The target is a bacterial ABM domain-containing protein. Its binding site centres on a helix and the loop that follows it, with neighbouring strands and loops completing the surface.

Target sequence: MGRPLSFTVRRHPTRCARLEVNVISRQWRGLARPDQAQNYVKHLRTETFPALRTLPGFVSASILSRRLGNGIEFLIVTQWDSLEAIARFAGADLEAAVVPPESAAMMIEYDRRVRHFEVIE

The binder is a nanobody, numbered sequentially along its chain rather than by an antibody scheme. It starts as: EVQVVESGGGLVQPGGSLRLSCAASGFTAGSAIALIAWYRQAPGNQHERVAIISISGEASYRDSVKGRFTISRDNAKNTGYLQMNSLKSEDTAVYYCATYLGPDGGPGELYDYWGQGTQVTVSS

Predicted complex (target, then binder):
């Protein structure tokens, strides 16, 4: 006979067990149109990253870029303390990319799927 | 109503194996099990996470069980499994399955549902 928990998320008393949990790196790649690259960075800085910083379990974000062909390739790296934190952000399919339509419109091409990596060091 | 039921616990000698199952049912349409996790608790100790697996098969393990335990899931059956090999007396605990639900397709709240636990005892 199981007792269902409420729909509100309540963590069990495992707070001190976090010593063996590694940070998880979530990585997304997009190739931006050159005339939109600065708008994309502004969107990340003013909308996306401020929203991420409010999420429990979010650690940090980095914007990496390089010129690639006829565009600017971005690698957006976010760090999370758990798969649960990522699921709250990305939904049940954790590997689905979260790409707002305005960001998608700035891209020549971009990943619809992301990869997660356990940070070893 | 959501139900989570563990099975497969028992008494085993050191070096033995057990396979735990976690059957989940009663979820509404539009919800998916984002994560299935196994926790354990020995008397006098805090709960500790043993392993977790995402809907796409990404898995993470507590260091003390890496190489000995394998988590898996069958998404069609909403069932998770923990294969425990090379069991040690330190693995003795009640094992709990937790399932984490979220909405399909994007951000949303994540709800956790827990079973009542299954006892694993490793004793010579």
């Amino acid at each position: 006979m199981g007792r269902p928990l409420s729909f509100t998320v309540r963590r069990h008393p495992t707070r001190c067990a976090r010593l063996e949990v590694n940070v998880i790196s979530r990585q997304w790649r997009g190739l931006a149109r050159p005339d939109q690259a600065q708008n994309y960075v502004k969107h990340l800085r003013t909308e996306t990253f401020p929203a991420l910083r409010t999420l429990p379990g979010f650690v940090s974000a980095s914007i990496l870029s390089r010129r690639l062909g006829n565009g600017i390739e971005f690698l957006i790296v976010t760090q999370w303390d758990s798969l649960e934190a990522i699921a709250r952000f990305a939904g049940a399919d954790l590997e689905a990319a979260v790409v707002p339509p305005e960001s998608a419109a700035m891209m020549i091409e971009y990943d619809r799927r992301v990869r997660h990596f356990e940070v070893i060091e | 109503e959501v139900q989570v039921v563990e099975s497969g616990g028992g008494l085993v000698q050191p070096g033995g194996s057990l396979r735990l199952s976690c059957a989940a049912s009663g979820f509404t349409a539009g919800s998916a099990i984002a994560l299935i996790a196994w926790y354990r608790q020995a008397p006098g100790n805090q709960h500790e996470r043993v392993a977790i697996i995402s809907i796409s098969g990404e898995a993470s393990y507590r260091d003390s069980v890496k190489g000995r335990f394998t988590i898996s899931r069958d998404n069609a059956k909403n069932t998770g499994y923990l294969q425990m090999n090379s069991l040690k007396s330190e693995d003795t605990a009640v094992y709990y399955c937790a399932t984490y639900l979220g909405p399909d397709g994007g951000p949303g709240e994540l709800y956790d549902y827990w079973g009542q636990g299954t006892q694993v005892t490793v004793s010579s």

The target's helix presents Leu83, Glu84, Ala87 and Arg88, and the following loop runs from Gly91 to Glu95. All structures and binding effects described here come from computation, and none is measured at the bench. Each variant edits the current lead, meaning the best binder so far, and is compared with it.

## Variant 1: positions 34 and 107

Q: What happens on changing alanine 34 to tyrosine and proline 107 to asparagine? Ala34 in CDR1 rests against target Ala92, and Pro107 in CDR3 against target Phe89.

A: The predicted effect is strongly negative, and the binder cannot be placed reliably. Tyrosine may crowd the target loop, or losing proline may loosen CDR3, but the two effects cannot be separated.

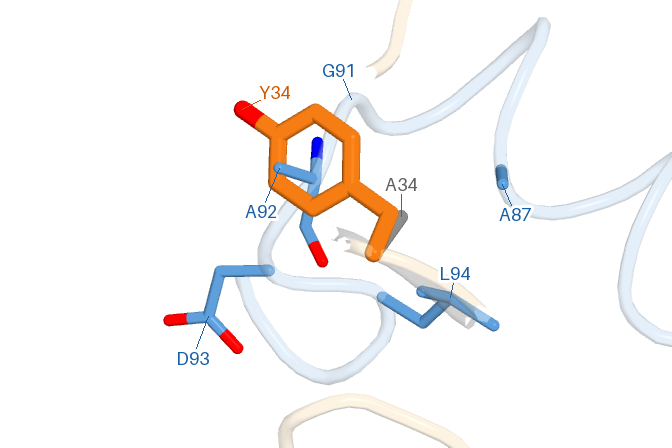
Alanine 34 to tyrosine, overlaid on the earlier pose near target Gly91, Ala92 and Leu94, with the old side chain gray, the new one orange and target residues blue. These views use one predicted model apiece and draw its polar contacts as dashes; a bond that most other predictions lack is treated as absent in the text.

## Variant 2: position 108

Q: Gly108 in CDR3 forms a backbone-to-backbone hydrogen bond with target Arg88. How does glycine 108 to glutamine fare?

A: The edit has a negative predicted effect and leaves the binding geometry uncertain. This close approach may depend on glycine's small size or backbone freedom.

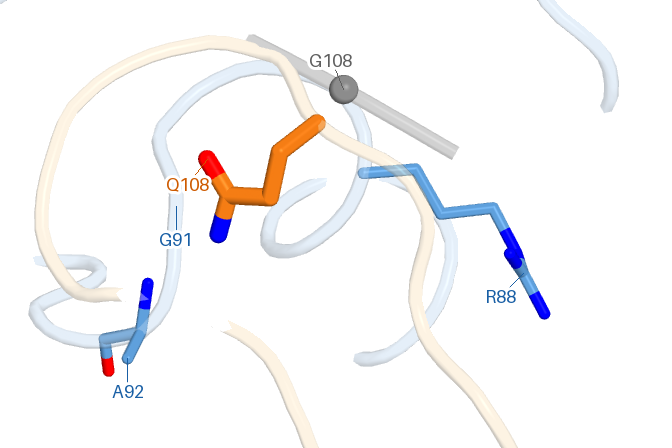
Glycine 108 to glutamine, with target Arg88, Gly91 and Ala92.

## Variant 3: position 108

Q: What about glycine 108 to aspartate, at the same backbone contact with target Arg88?

A: Again the predicted effect is negative, with no dependable placement. Aspartate could in principle pair with arginine, so the result suggests that room or flexibility matters more here than charge.

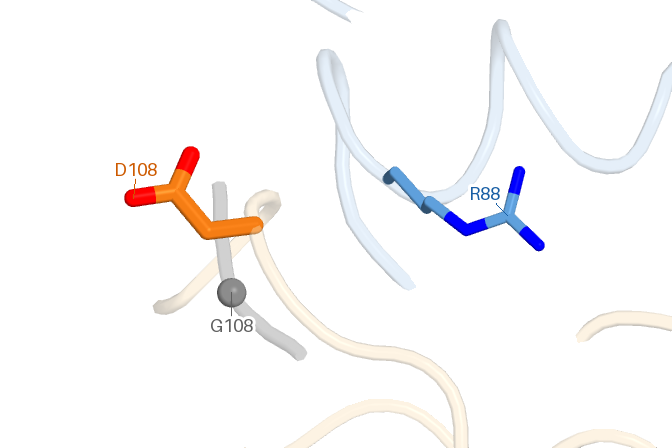
Glycine 108 to aspartate, overlaid on the earlier pose beside target Arg88.

## Variant 4: position 110

Q: Leu110 in CDR3 lies against Glu84, Ala87 and Arg88 of the target helix. What follows from leucine 110 to asparagine?

A: A large negative effect is predicted, and no clear complex emerges. Leucine probably covers alanine and the carbon stems of the two charged side chains, a surface poorly suited to a polar amide.

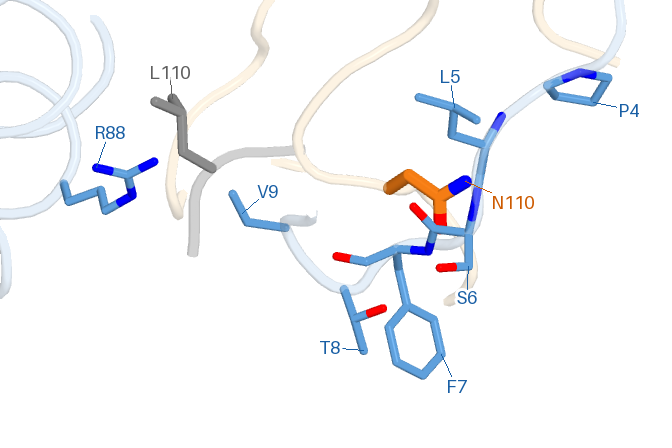
Leucine 110 to asparagine, overlaid on the earlier pose with target Phe7, Thr8 and Arg88.

## Variant 5: positions 35 and 111

Q: Leu35 in CDR1 contacts target Leu83, Glu84 and Leu94, while Tyr111 in CDR3 grazes target Val9. What do leucine 35 to arginine and tyrosine 111 to phenylalanine do?

A: Their predicted effect is strongly negative, and the new contacts cannot be assigned. Placing a charge among the target's leucines is the likelier cause, although neither edit is tested alone.

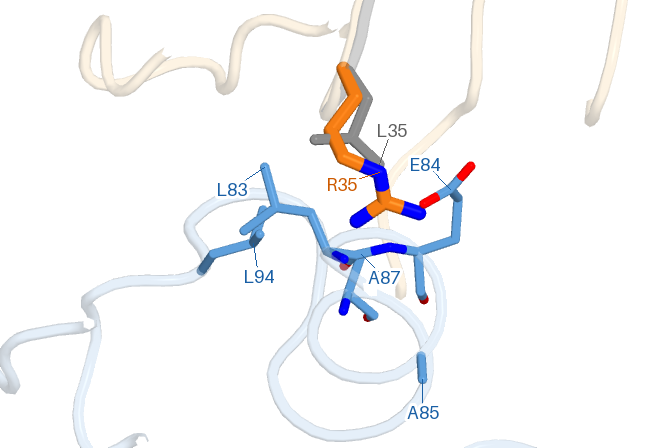
Leucine 35 to arginine, overlaid on the earlier pose near target Leu83, Glu84 and Leu94.

## Variant 6: position 100

Q: Tyr100 in CDR3 leans on target Glu84. What comes of changing tyrosine 100 to lysine?

A: The predicted effect is very negative, with the binder's position unresolved. A possible attraction to glutamate apparently cannot replace the ring, which may both cover the target and support CDR3.

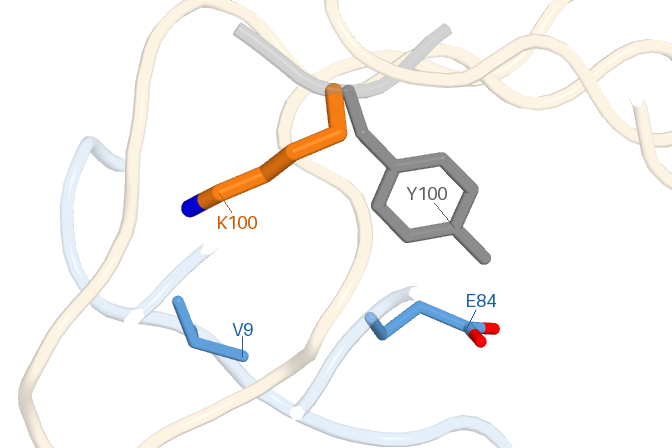
Tyrosine 100 to lysine, overlaid on the earlier pose with target Val9 and Glu84.

## Variant 7: position 110

Q: How does leucine 110 to serine fare, where the leucine meets target Glu84, Ala87 and Arg88?

A: As with asparagine, the predicted effect is strongly negative and no trustworthy arrangement appears. Both polar replacements point to a need for nonpolar bulk against the helix.

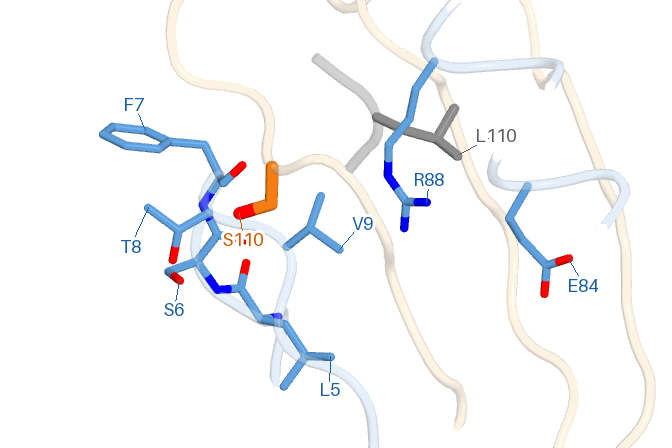
Leucine 110 to serine, overlaid on the earlier pose with target Phe7, Glu84 and Arg88.

## Variant 8: position 102

Q: Gly102 in CDR3 only brushes target Ala92. What happens with glycine 102 to glutamine?

A: The predicted effect is positive, and this variant becomes the current lead. Gln102 hydrogen-bonds to the backbone of target Ala87 and Ala92 and rests on Gly91. Its amide probably helps by reaching backbone groups at the end of the helix.

The binder also resettles. Its Gly105 gains a backbone hydrogen bond with target Ala92, and its Pro107 meets target Gly91. Binder Leu35, Tyr100 and Trp114 lose contact with target Leu94, Glu84 and His12, respectively.

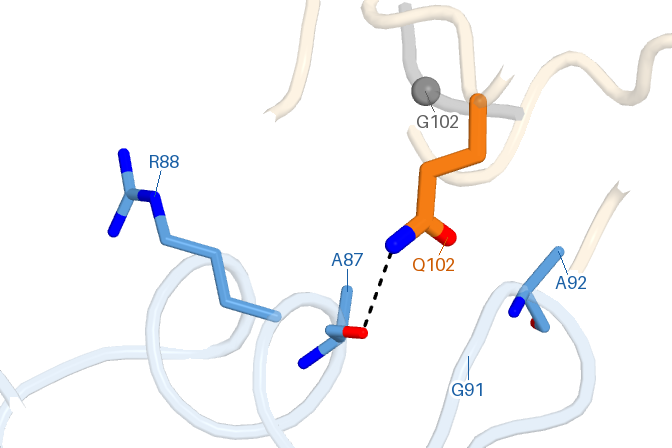
Glycine 102 to glutamine, with target Ala87, Arg88, Gly91 and Ala92.

## Variant 9: positions 54 and 110

Q: Ser54 in CDR2 touches target Leu94, and binder Leu110 still covers the target helix. What do serine 54 to isoleucine and leucine 110 to lysine bring?

A: They bring a large negative predicted effect, without a reliable bound structure. Given the single edits at position 110, losing leucine could be explanation enough. Isoleucine's contribution is unknown.

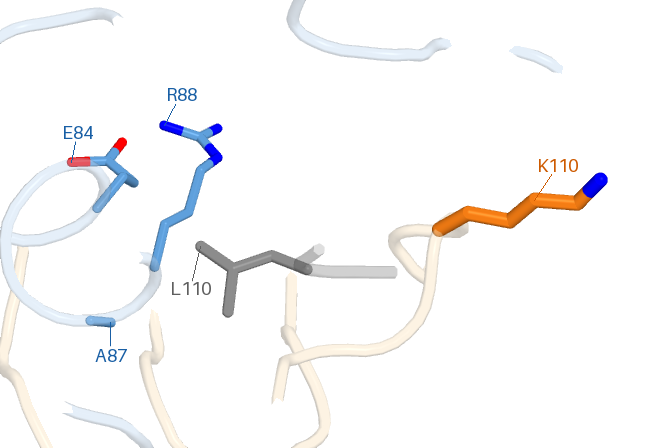
Leucine 110 to lysine, overlaid on the earlier pose beside target Glu84, Ala87 and Arg88.

## Variant 10: positions 32 and 54

Q: Ala32 in CDR1 skims target Ala92, and binder Ser54 adjoins target Leu94. How do alanine 32 to leucine and serine 54 to asparagine fare?

A: For this pair, the predicted effect is strongly negative. Leu32 rests on target Ala92 and Asn54 stays against target Leu94, but the binder moves and its Pro107 leaves target Gly91. These contacts do not readily explain so large a drop.

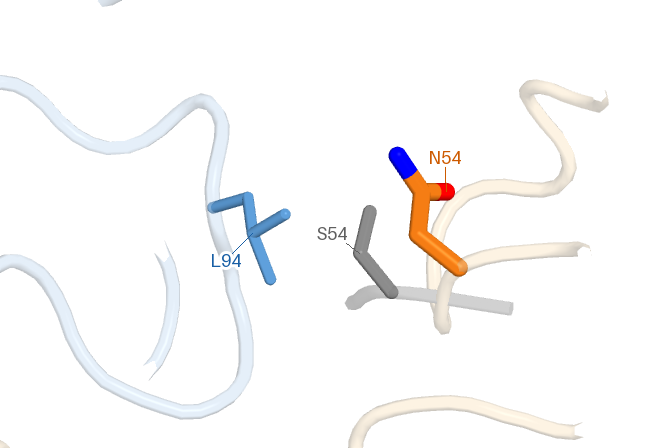
Serine 54 to asparagine, beside target Leu94.

## Variant 11: positions 110 and 112

Q: In CDR3, Leu110 meets target Glu84, Ala87 and Arg88, while Asp112 touches target Thr8. What follows from leucine 110 to aspartate with aspartate 112 to glutamine?

A: The predicted effect is heavily negative, and the complex is poorly defined. Asp110 would remove nonpolar contact and put a like charge near target Glu84. That is a plausible cause, though Gln112 may contribute.

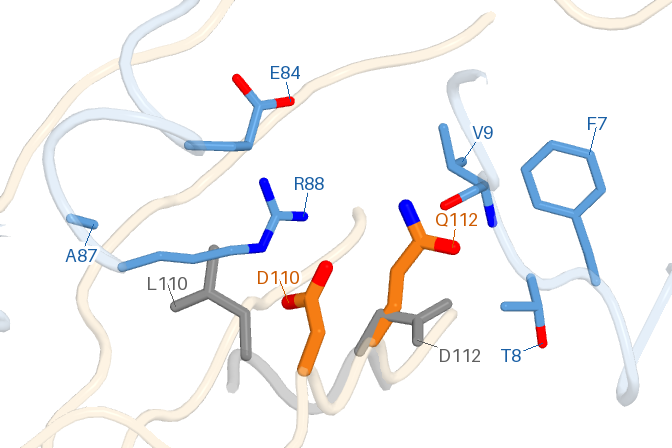
Leucine 110 to aspartate and aspartate 112 to glutamine, overlaid on the earlier pose with target Thr8, Glu84, Ala87 and Arg88.

## Variant 12: position 60

Q: Ser60 in CDR2 has no consistent partner on the target. What does serine 60 to leucine do?

A: Its predicted effect is positive, so Leu60 joins Gln102 in the current lead. The binder adjusts its position, and the leucine reaches target Ile24, Leu83 and Glu118. It probably covers a largely nonpolar patch between strand and helix that serine is too small and polar to use.

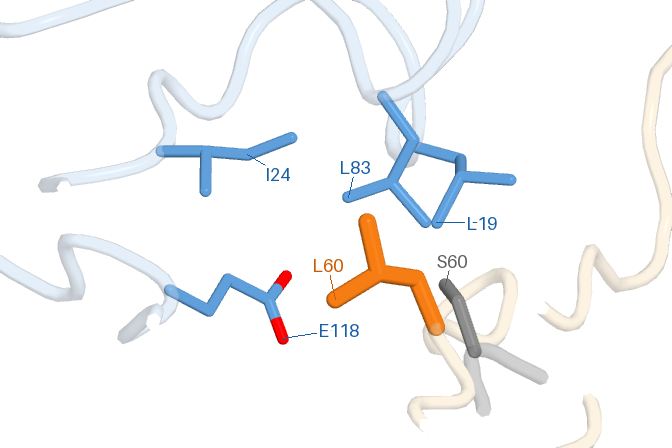
Serine 60 to leucine, with target Leu19, Ile24, Leu83 and Glu118.

## Variant 13: positions 61 and 100

Q: Tyr61 in CDR2 makes no lasting target contact, while binder Tyr100 again touches target Glu84 in the current lead. What about tyrosine 61 to isoleucine with tyrosine 100 to leucine?

A: The predicted effect is strongly negative. Ile61 stays unengaged and Leu100 keeps the glutamate contact. The repositioned binder gains interactions, including a salt bridge from its Asp112 to target Arg88, but its Gln102 loses the hydrogen bonds to target Ala87 and Ala92 and the contact with Gly91. Those losses may outweigh the gains, and either edit could be responsible.

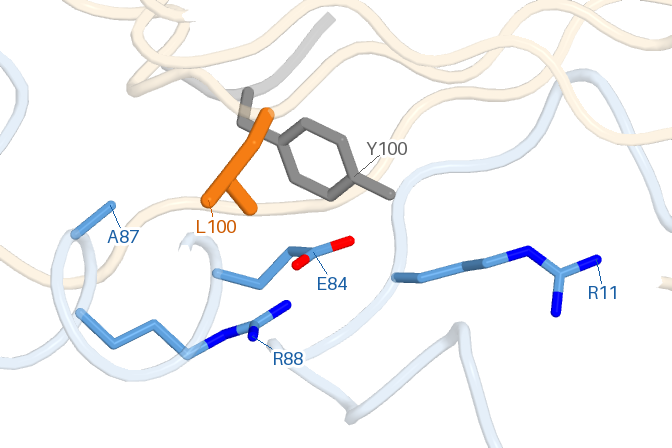
Tyrosine 100 to leucine, with target Arg11, Glu84, Ala87 and Arg88.

## Variant 14: position 112

Q: Binder Asp112 now makes only glancing contact with target Arg11. How does aspartate 112 to tryptophan fare?

A: The prediction shows a large negative effect. Trp112 lies on target Glu84, and the binder reorients. Despite some new contacts, its Ser54 leaves target Leu94, its Glu58 leaves target Glu95, and its Gln102 loses the bond to target Ala87. Accommodating the bulky ring seems to disturb the wider interface.

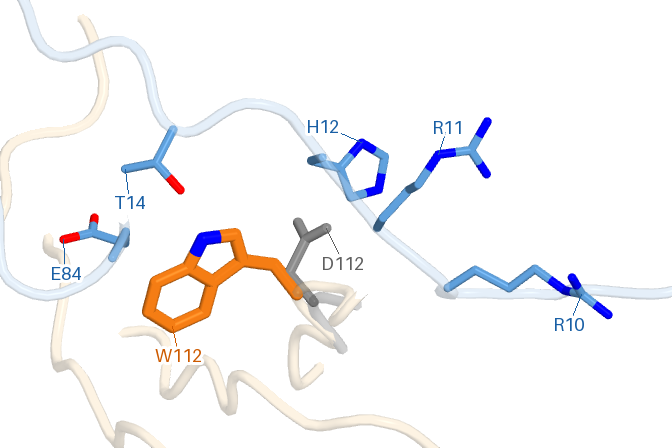
Aspartate 112 to tryptophan, with the earlier binder overlaid on the new pose near target Arg11, His12 and Glu84.

## Variant 15: positions 55 and 105

Q: Ile55 in CDR2 lightly touches target Ala92 and Asp93, and Gly105 in CDR3 shares a backbone hydrogen bond with that alanine. What comes of isoleucine 55 to lysine and glycine 105 to tryptophan?

A: Together they have a negative predicted effect. Lys55 only grazes target Ala92, while Trp105 loses the backbone bond and finds no stable partner. Contacts rearrange elsewhere, and binder Glu58 loses its hydrogen bond to target His116. Tryptophan may fit this part of CDR3 poorly, though lysine could share the blame.

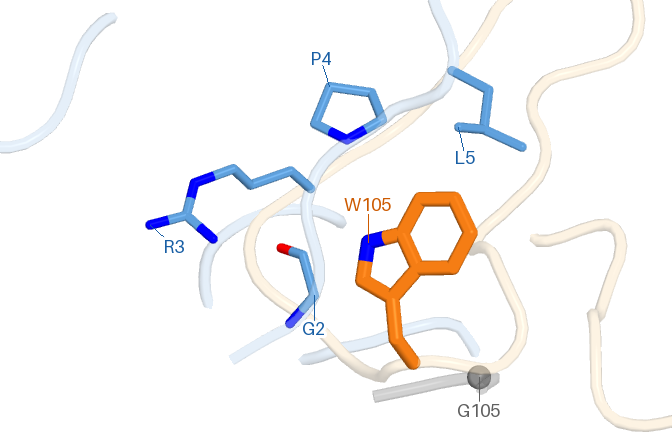
Glycine 105 to tryptophan, with the earlier binder overlaid on the new pose near target Gly2, Arg3, Pro4 and Leu5.

## Variant 16: positions 35 and 58

Q: Binder Leu35 sits against target Leu83 and Glu84. Glu58 in CDR2 hydrogen-bonds to target His116 and lies beside the target's like-charged Glu95. What do leucine 35 to valine and glutamate 58 to aspartate do?

A: The predicted effect is very negative. Val35 keeps the same partners, and Asp58 retains both the hydrogen bond and the nearby like charge. However, position 58 loses its close packing, and binder Pro107 leaves target Ala90. Shorter side chains may fit less snugly, but the contacts explain the drop only in part.

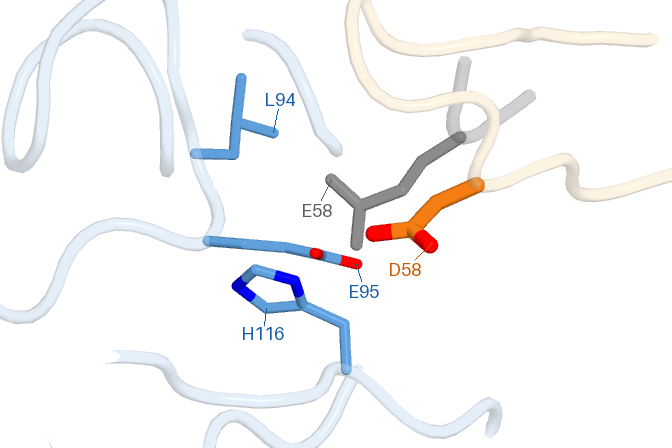
Glutamate 58 to aspartate, with target Leu94, Glu95 and His116.

## Variant 17: positions 55 and 58

Q: Binder Ile55 brushes target Ala92 and Asp93, while binder Glu58 meets target Glu95 and His116. What follows from isoleucine 55 to leucine and glutamate 58 to leucine?

A: A positive effect is predicted, and both edits enter the current lead. As the binder resettles, Leu55 rests on target Ala92 and Leu58 on target Leu83 and His116. Relief of charge repulsion and added nonpolar contact probably outweigh the lost hydrogen bond, although neither edit can be credited alone.

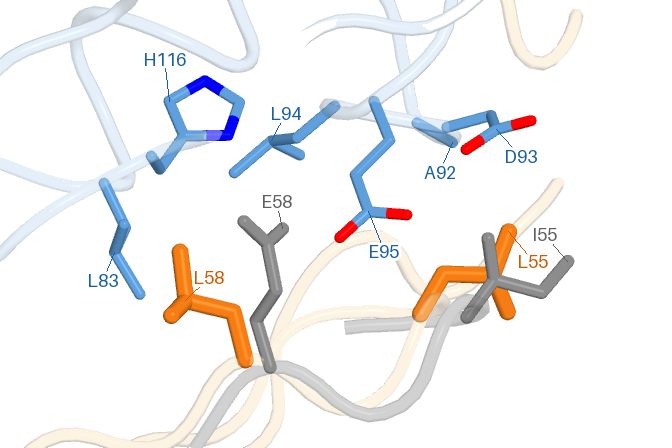
Glutamate 58 to leucine and isoleucine 55 to leucine, with target Leu83, Ala92, Glu95 and His116.

## Variant 18: position 111

Q: Tyr111 in CDR3 has no regular target partner in the current lead. What happens with tyrosine 111 to asparagine?

A: The predicted effect is roughly neutral, and the current lead keeps its tyrosine. Asn111 is likewise unengaged, which suggests that this side chain contributes little to the interface.

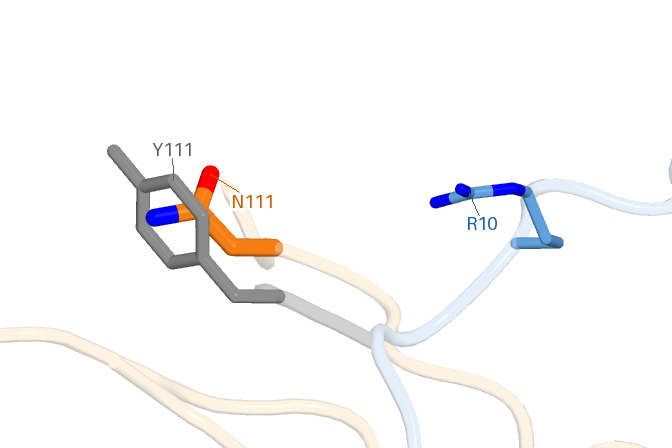
Tyrosine 111 to asparagine, with target Arg10.

## The resulting design

The best design overall is variant 17, which carries glycine 102 to glutamine, serine 60 to leucine, isoleucine 55 to leucine and glutamate 58 to leucine. Relative to the start, their combined predicted effect is strongly positive, and the interface is modelled with confidence.

Final sequence: EVQVVESGGGLVQPGGSLRLSCAASGFTAGSAIALIAWYRQAPGNQHERVAIISLSGLALYRDSVKGRFTISRDNAKNTGYLQMNSLKSEDTAVYYCATYLQPDGGPGELYDYWGQGTQVTVSS

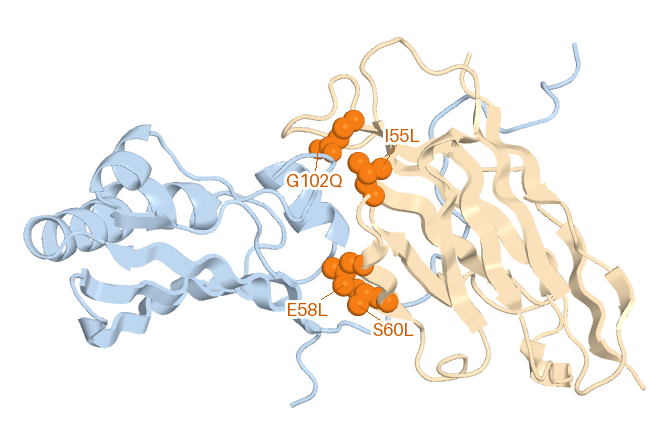
The whole final complex, with the target pale blue, the binder pale orange and the side chains that differ from the start shown as orange spheres.

## What this target wants from a binder

The predictions favor nonpolar side chains along the target helix and adjoining strands. Binder Leu110 against target Glu84, Ala87 and Arg88, and binder Leu60 against target Ile24, Leu83 and Glu118, have the support of single edits. Leucines at binder positions 35, 55 and 58 are also favored, though only on evidence from paired edits.

Where the helix runs into the loop, the predictions favor hydrogen bonds to the target backbone. Binder Gln102 reaches target Ala87 and Ala92, while binder Gly105 and Gly108 bond through their own backbones to target Ala92 and Arg88. Around this core, binder Arg49, Lys66 and Glu109 form modelled salt bridges with target Glu84, Glu118 and Arg10, respectively, but no variant tests them.

The predictions argue against polar replacements for binder Leu110, a side chain at position 108, tryptophan at 112 and giving up Tyr100. They also suggest that a nearby opposite charge is not enough to justify an edit, and that extra contacts are a poor trade when they displace the hydrogen bonds of binder Gln102.